Designing a minibinder against Arabidopsis ABCG3

The target is ABC transporter G family member 3 (ABCG3) from Arabidopsis thaliana.

Target sequence: IAWKDLTVTMKGKRKYSDKVVKSSNGYAFPGTMTVIMGPAKSGKSTLLRALAGRLPPSAKMYGEVFVNGSKSHMPYGSYGFVERETQLIGSLTVREFLYYSALLQLPGFLFQKRSVVEDAIQAMSLSDYANKLIGGHCYMKGLRSGERRRVSIARELVMRPHILFIDEPLYHLDSVSALLMMVTLKKLASMGCTLVFTIYQSSTEVFGLFDRICLLSNGNTLFFGETLACLQHFSNAGFPCPI

Starting binder sequence: SPEDLQRLAEKIFELTREVFRALLLAKQGDPETALRKIEDLERKLQELEDEIGKYSPEEAKRLQDEVEKLREWLEYIRKLIEFLLRE

The two are predicted to dock like this:
């Protein structure tokens, strides 16, 4: 996926149009992890949604998005999108939740669902939790935030997407859970899934796992390139790394 | 009592699991039996909601929230099963 001169404006309550993303350029190669980094209100979630074709009706997109060299929006079913917060069903086990999610999403399609669910469980390192209740509701113990986040991503994997967009995969995770998430996502990417996700900030260890970085500030792309080039760029300029 | 509220919560959770089992039955080729199961589950949910209604709103608020979530799932899955019956 690639984008050129991508601008997104939002209609405000008072009829003002704000440029939330300003002439952004970038790309993500197949099987890689491309990270959109920036502080709150940098435009990172808006850029992610623009690339996924998930902008709200109040937003307008200008510029171009290319998928495999073609000027088109992503078709439904070819990609996954994981929201920042995902509602899970606490009365189900992990395996049940993924299986019933697949049944609801894919009409007339039963014979592959068990293997797809098991693949998603393995890919997100959920094997030890597969038969445990998700929980986290009234009177019920549940999975911790890291496992819950991996379940939310696994739900999108049952569609076998080629590209997976994730809004803040590390949201509300402790440092150990965040590292496990990123190692898991790196492995997922190496298996052929293209990952594009947003991150507010990361540790040095997590940063080293990214293939490409898109740094945003106030809608402007401050840097786009390979992770090592990002470190060299700011080091050579004498500026602290923005992570 | 807190033990009674815990028992009611467990009943809500088991009904939720049975709703999804009915979905599976319909997808496996028996939507007629699945619809009858959904109708039975709707009746059981109403009985459970009536029992919860005997408690004060403050005591039962979390249970009432869970009942509403389950009712939404029941309505959604009922419509899916009815669609399958027309095919």
């Amino acid at each position: 996926i690639a984008w050129k001169d991508l601008t997104v404006t939002m209609k405000g309550k008072r009829k003002y149009s704000d440029k939330v993303v300003k002439s952004s350029n970038g790309y993500a190669f197949p099987g890689t992890m491309t990270v959109i980094m920036g502080p709150a209100k940098s435009g990172k979630s808006t850029l992610l949604r623009a690339l996924a074709g998930r902008l709200p009706p109040s937003a307008k997109m200008y510029g171009e998005v290319f998928v495999n060299g073609s000027k088109s929006h992503m078709p439904y079913g070819s990609y996954g999108f994981v929201e920042r917060e995902t509602q899970l069903i606490g009365s189900l086990t992990v395996r049940e939740f993924l299986y019933y999610s697949a049944l609801l999403q894919l009409p007339g399609f039963l014979f592959q669902k068990r293997s797809v669910v098991e693949d998603a469980i393995q890919a997100m390192s959920l094997s030890d939790y597969a038969n445990k209740l998700i929980g986290g509701h009234c009177y019920m113990k549940g999975l911790r935030s890291g496992e819950r986040r991996r379940v939310s991503i696994a739900r999108e994997l049952v569609m076998r997407p080629h590209i997976l967009f994730i809004d803040e995969p590390l949201y509300h995770l402790d440092s150990v859970s965040a590292l496990l998430m990123m190692v898991t996502l790196k492995k997922l990417a190496s298996m052929g899934c293209t990952l594009v996700f947003t991150i507010y900030q990361s540790s040095t260890e997590v940063f080293g796992l990214f293939d490409r970085i898109c740094l945003l500030s106030n809608g402007n792309t401050l840097f786009f390139g390979e992770t090592l080039a990002c470190l060299q760029h700011f080091s050579n300029a004498g500026f602290p790394c923005p992570i | 009592s807190p033990e009674d509220l815990q028992r009611l919560a467990e009943k809500i959770f088991e009904l939720t699991r049975e709703v999804f089992r009915a979905l599976l039955l319909a997808k496996q080729g028996d939507p007629e039996t699945a619809l009858r199961k959904i109708e039975d589950l709707e009746r059981k949910l109403q009985e459970l909601e009536d029992e919860i209604g005997k408690y004060s709103p403050e005591e039962a608020k979390r249970l009432q929230d869970e009942v509403e979530k389950l009712r939404e799932w029941l309505e959604y899955i009922r419509k899916l099963i009815e669609f399958l019956l027309r095919e």

All structures and binding changes described here are computed predictions, not laboratory measurements.

Round 1. With the binder replacements F to I at position 13 and E to L at position 59, the starting design is predicted to be outperformed. In helix 1, I13 lies against target S91 and M140 as F13 did, suggesting that this spot needs no aromatic ring. Position 59, in helix 3, has no steady contact before or after, and binder R17 loses a hydrogen bond to the backbone of target S91. The contacts do not explain the gain. Both replacements are carried forward.

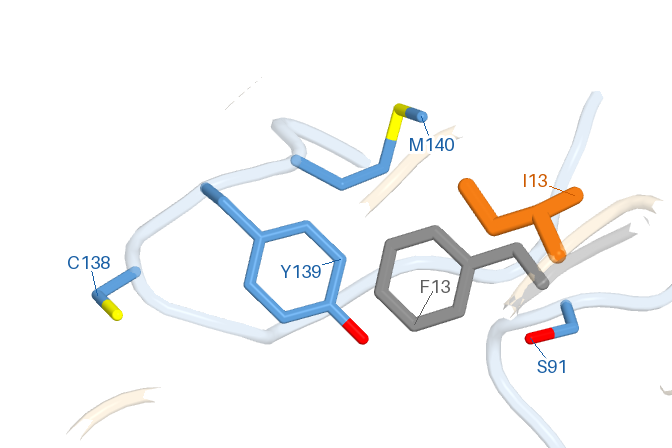
F to I at position 13, with the old side chain gray, the new one orange, and target S91, C138, Y139 and M140 blue. The close-ups each come from a single predicted structure, whose polar contacts are dashed; the discussion ignores those that don't recur across predictions.

Round 2. All told, the variant with E to R at position 10 and L to E at position 59 is predicted to bind no differently from the best design so far. Position 10 in helix 1 makes no lasting contact with either charge, which may be why the reversal is tolerated. E59 forms a backbone hydrogen bond with target Y139, to no apparent benefit. Neither replacement is kept.

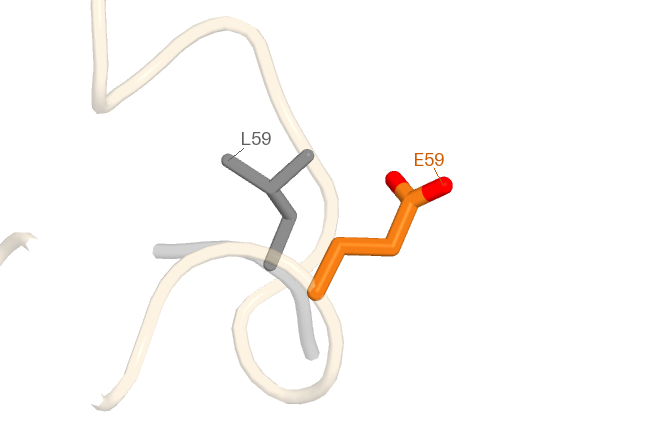
L to E at position 59, with no target residue near enough to draw.

Round 3. Here is the prediction for L to E at position 59 with E to D at position 72: binding is flat. E59 again makes its backbone hydrogen bond with target Y139. The replacement at 72 shortens an acidic side chain in helix 3 that does not engage the target at either length. The best design so far stands.

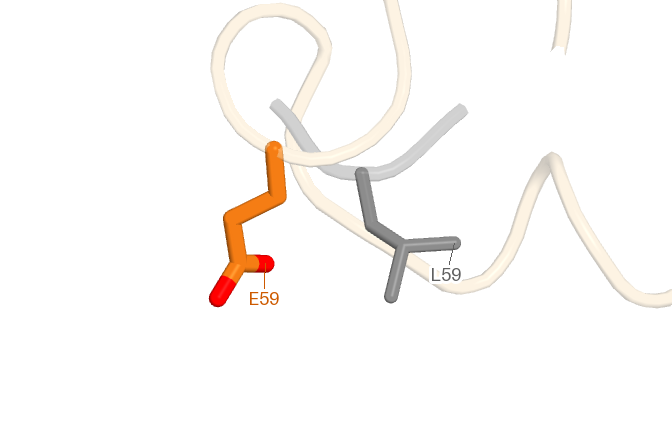
L to E at position 59, shown without target residues because none lies close by.

Round 4. R to L at position 21 and L to E at position 59 are expected to leave the binder holding the target about as tightly. Residue 21, in helix 1, only grazes target Y100 as arginine or leucine, so the hydrophobic side chain seems to find little to cover. E59 merely brushes target Y139. Binder Q6, T16 and R62 pick up contacts, but the variant is not adopted.

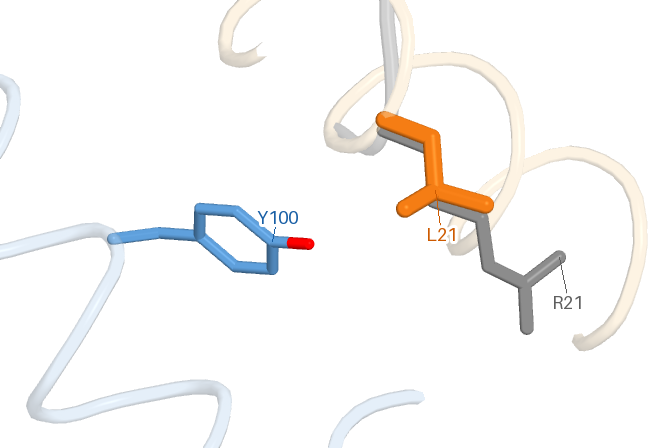
R to L at position 21, beside target Y100.

Round 5. If R to E at position 21 and L to E at position 59 go ahead, the best design so far is predicted to be matched. E21 skims target Y100 as arginine did, and E59 skims target Y139. Positive, hydrophobic and negative side chains at 21 have now fared alike, as one might expect at the rim of an interface. Nothing is carried forward.

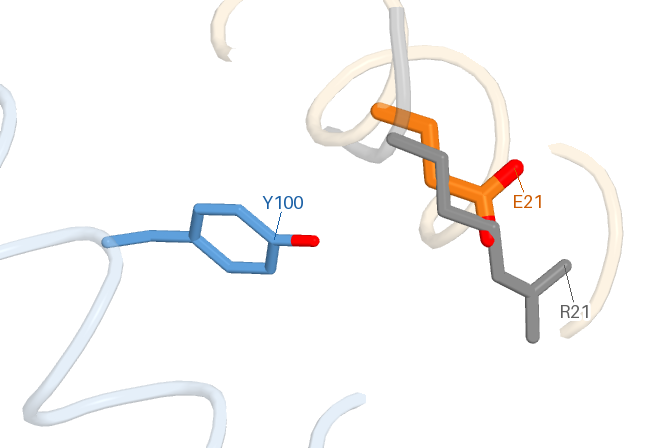
R to E at position 21, beside target Y100.

Round 6. All told, the variant with L to E at position 59 and Y to L at position 76 is predicted to bind more weakly. Y76 in helix 3 lightly touches target L104, and leucine loses even that, although binder I13 and K27 gain contacts elsewhere. Since E59 has appeared in several neutral variants, losing the tyrosine is the likelier cause, though so faint a contact hardly explains it. The variant is set aside.

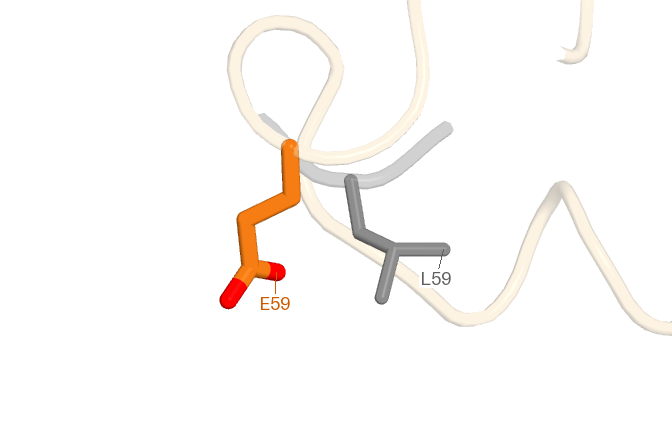
L to E at position 59, with no target residue within drawing distance.

Round 7. Here is the call for L to F at position 23 with L to E at position 59: predicted binding is slightly up. L23 in helix 1 rests on target L104, whereas the larger phenylalanine reaches both L103 and L104. Covering more of this hydrophobic pair may account for the small gain, although E59 also makes its backbone hydrogen bond with target Y139. Both replacements are kept, so the best design so far has I13, F23 and the original E59.

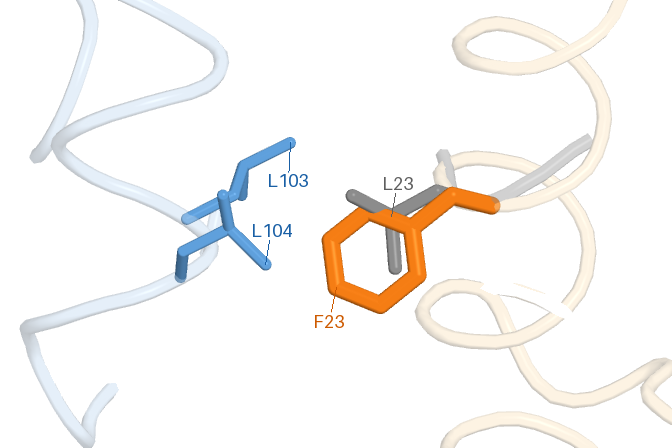
L to F at position 23, with target L103 and L104.

Round 8. R to N at position 17 and R to K at position 62 are expected to leave the binder holding the target far less tightly. Beforehand, R17 in helix 1 forms a salt bridge with target E96, and R62 in helix 3 leans on target C138. The variant cannot be placed reliably on the target, so its contacts are unknown. Short, neutral asparagine cannot make a salt bridge, which is a plausible cause, but the lysine may share the blame. Both replacements are dropped.

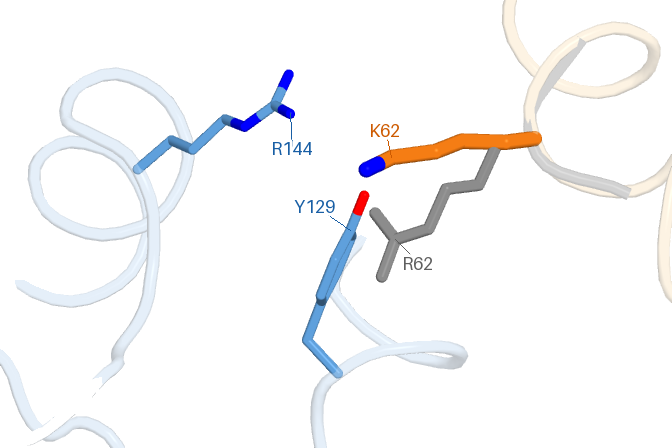
R to K at position 62, with the old binder laid onto the new pose and target Y129 and R144 drawn.

Round 9. If F to L at position 23 and L to Y at position 24 go ahead, the best design so far is predicted to remain the better binder. Residue 23 keeps target L104 but lets go of L103. Its neighbor L24 touches target Y99 and L110, whereas tyrosine retains only Y99, perhaps because its rigid, polar-tipped ring fits this hydrophobic patch poorly. New contacts from binder K27 apparently do not compensate, and neither replacement is kept.

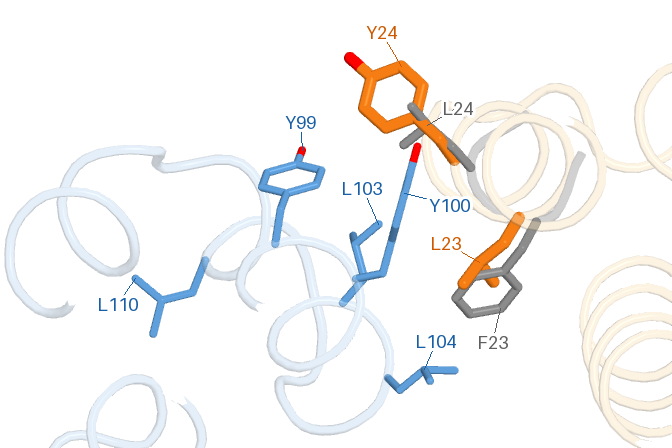
L to Y at position 24 and F to L at position 23, with target Y99, Y100, L103, L104 and L110.

Round 10. All told, the variant with L to F at position 5 and F to L at position 23 has about the same computed binding. L5, near the start of helix 1, sits against target Y139, and phenylalanine loses that contact. Binder R62 now touches Y139 and makes a backbone hydrogen bond with it, which may offset the loss. L23 reaches both target L103 and L104 here, so spanning them does not require a ring. The best design so far is unchanged.

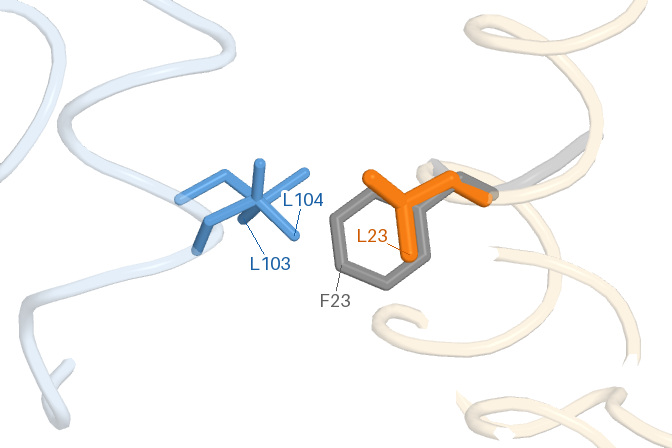
F to L at position 23, with target L103 and L104.

Round 11. Here is the prediction for F to L at position 23 with K to R at position 27: binding is probably down. K27 in helix 1 only brushes target L103, while arginine donates a hydrogen bond to its backbone. However, residue 23 loses L103, binder L5 and E59 lose target Y139, and binder L63 loses target C138. The new bond may be too little to repay those losses, and the variant is not adopted.

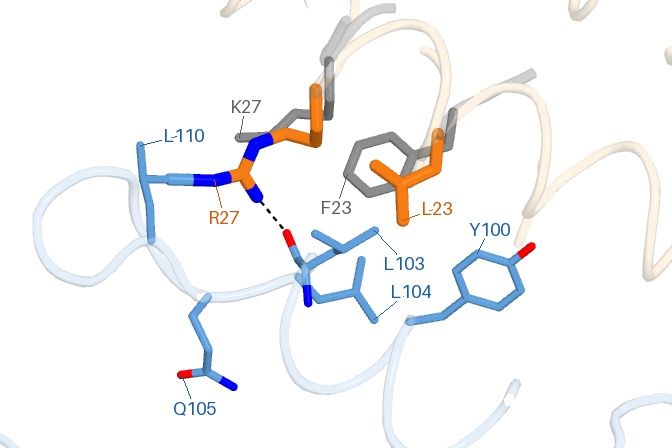
F to L at position 23 and K to R at position 27, with target Y100, L103, L104, Q105 and L110.

Round 12. F to L at position 23 and R to E at position 62 are expected to leave the binder holding the target more tightly. L23 keeps both target L103 and L104, while residue 62 moves from target C138 to H137. Along helix 1, Q6 gains a hydrogen bond to the backbone of target Y139, I12 meets target M140, and T16 meets target L92. Other variants restoring L23 brought no gain, which points to position 62. Glutamate may suit the neighboring histidine better than a long, positive arginine does. Both replacements are carried forward.

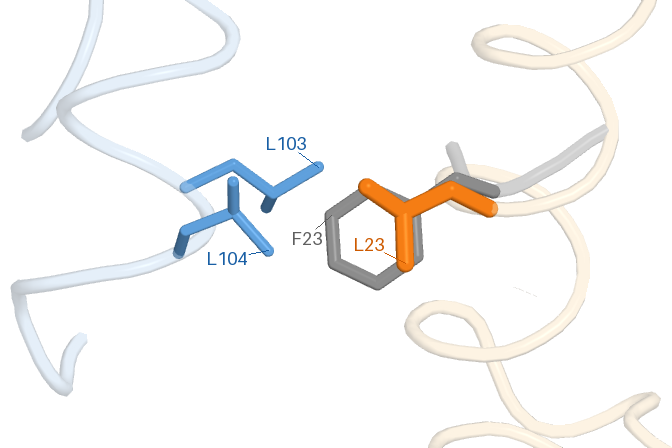
F to L at position 23, next to target L103 and L104.

Round 13. If R to W at position 21 and E to R at position 62 go ahead, the best design so far is predicted to stay the stronger binder. Tryptophan turns a glancing contact with target Y100 into a hydrogen bond, but binder L24 and Q28 both lose target L110. R62 touches target H137 as glutamate did. The bulky ring may disturb the packing around L110, or the positive charge at 62 may be unwelcome, and this round cannot separate the two. Neither replacement is kept.

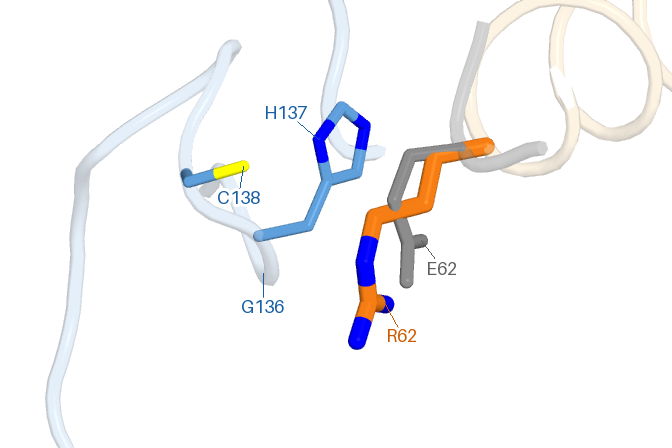
E to R at position 62, with target G136, H137 and C138.

Round 14. All told, the variant with E to L at position 59 and K to Y at position 69 is predicted to bind more strongly. K69 in helix 3 scarcely reaches target Q87, whereas tyrosine lies against both Q87 and I89 in a target loop. Residue 59 only grazes target Y139 in either form. The broad ring covering hydrophobic I89 is therefore the likelier source of the gain, though it is not tested alone. Both replacements join I13 and E62 in the best design so far.

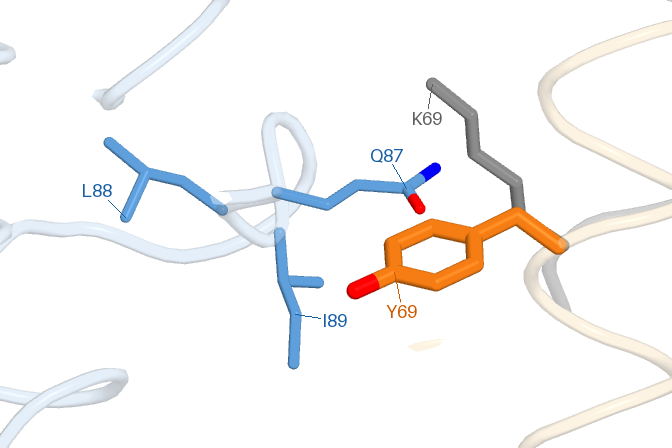
K to Y at position 69, with target Q87, L88 and I89.

Round 15. Here is the call for L to E at position 59, E to R at position 62 and Y to E at position 69: predicted binding is sharply down. E69 only skims target Q87, L88 and I89, and a carboxylate is presumably a poor cover for the hydrophobic part of this loop. Residue 62 shifts from target H137 to C138. Binder Q6 loses its hydrogen bond to target Y139, and binder A9 loses target Y139 and M140. The damage may thus arise at both target loops, and the variant is discarded.

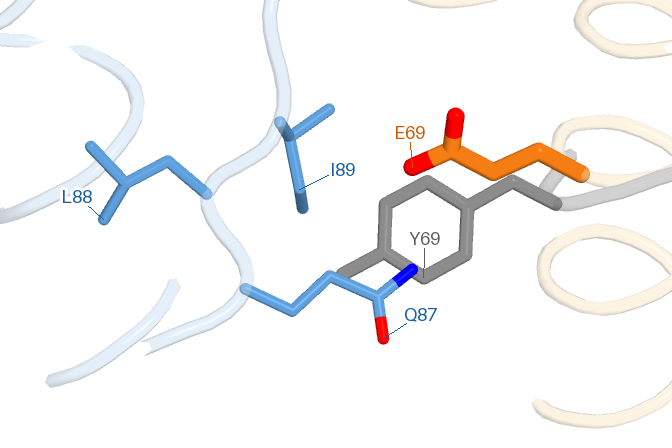
Y to E at position 69, with target Q87, L88 and I89.

Round 16. L to E at position 59, E to L at position 62 and Y to K at position 69 are expected to leave binding about as tight. K69 gives up target Q87 and I89, while L62 keeps target H137 and adds Y139, and residue 59 stays marginal. Leucine against these two rings may make up for the missing tyrosine, which would mean that position 62 needs no negative charge. The best design so far stands.

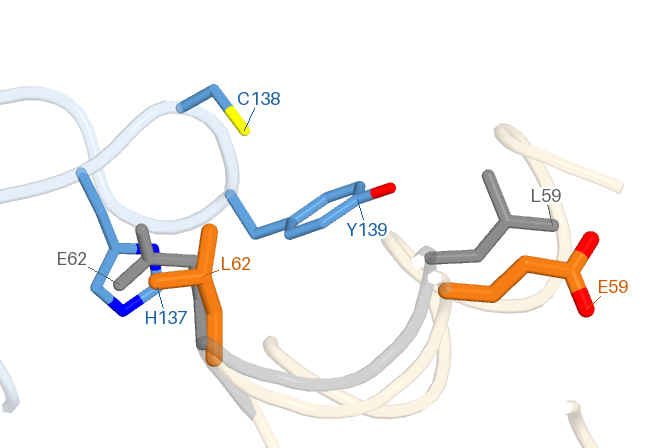
E to L at position 62 and L to E at position 59, with target H137, C138 and Y139.

Round 17. If L to I at position 5 goes ahead, the best design so far is predicted to remain the better binder. Isoleucine, which branches closer to the backbone, loses leucine's contact with target Y139. Binder Q6 also loses its hydrogen bond there, and binder A9 and I12 lose target M140, despite new contacts from binder E62. Phenylalanine lost Y139 in round 10 without a net penalty, so the wider loosening of helix 1 may be what matters here. L5 is retained.

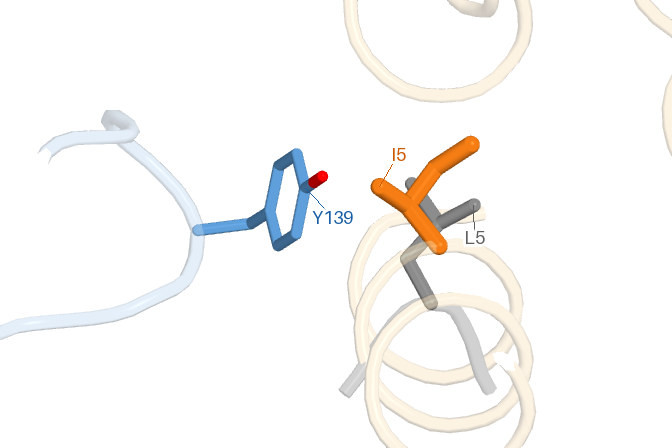
L to I at position 5, with target Y139.

Round 18. All told, the variant with L to E at position 59, E to R at position 62 and Y to L at position 69 is predicted to bind far more weakly. L69 does not hold target Q87 or I89, suggesting that hydrophobicity without the ring's reach is insufficient. R62 leaves target H137 and only brushes C138 and Y139, while E59 makes no steady contact. Binder L5 and A9 also lose target Y139. As in round 15, a large drop accompanies restoring R62 while removing Y69, and the variant is discarded.

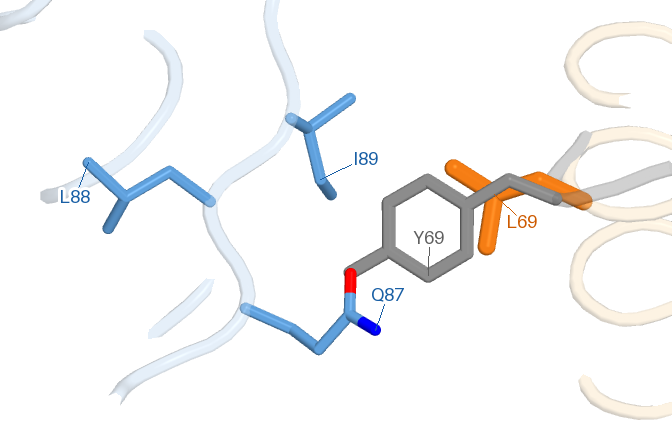
Y to L at position 69, with target Q87, L88 and I89.

The best design overall comes from round 14. It differs from the start by F to I at position 13, E to L at position 59, R to E at position 62 and K to Y at position 69. It is predicted to bind far better than the starting design, with moderate confidence in the modelled interface.

Final binder sequence: SPEDLQRLAEKIIELTREVFRALLLAKQGDPETALRKIEDLERKLQELEDEIGKYSPELAKELQDEVEYLREWLEYIRKLIEFLLRE

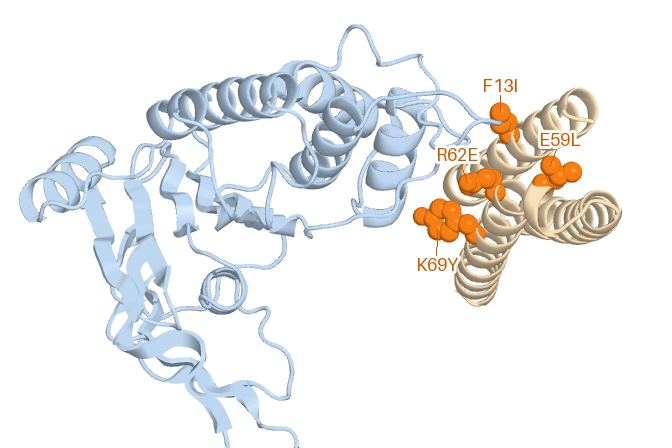
The whole final complex, with the target pale blue, the binder pale orange and the side chains that differ from the start as orange spheres.

Against this target, the predictions favor a largely hydrophobic face built from helices 1 and 3. In helix 1, L5, Q6, A9, I12 and I13 gather around target Y139 and M140, with Q6 supplying a hydrogen bond. Binder T16 and F20 cover the target loop from I89 to L92, and positive R17 pairs with target E96. Leucine or phenylalanine at 23 and leucine at 24 suit the patch formed by target L103, L104 and L110. In helix 3, the favored residues are glutamate or leucine at 62 beside target H137, and tyrosine at 69 over target Q87 and I89. Binder E66 also hydrogen bonds to target H137, and binder W73 spans target I89 and L104, though neither is varied. Positions 10, 59 and 72 appear tolerant of the replacements tried.

The predictions argue most directly against isoleucine at 5. From combined replacements, they also suggest avoiding loss of R17 or Y76, arginine at 62, glutamate or leucine at 69, bulky rings at 21 or 24, and possibly arginine at 27. They tend to favor keeping the existing packing intact over adding a hydrogen bond at its expense.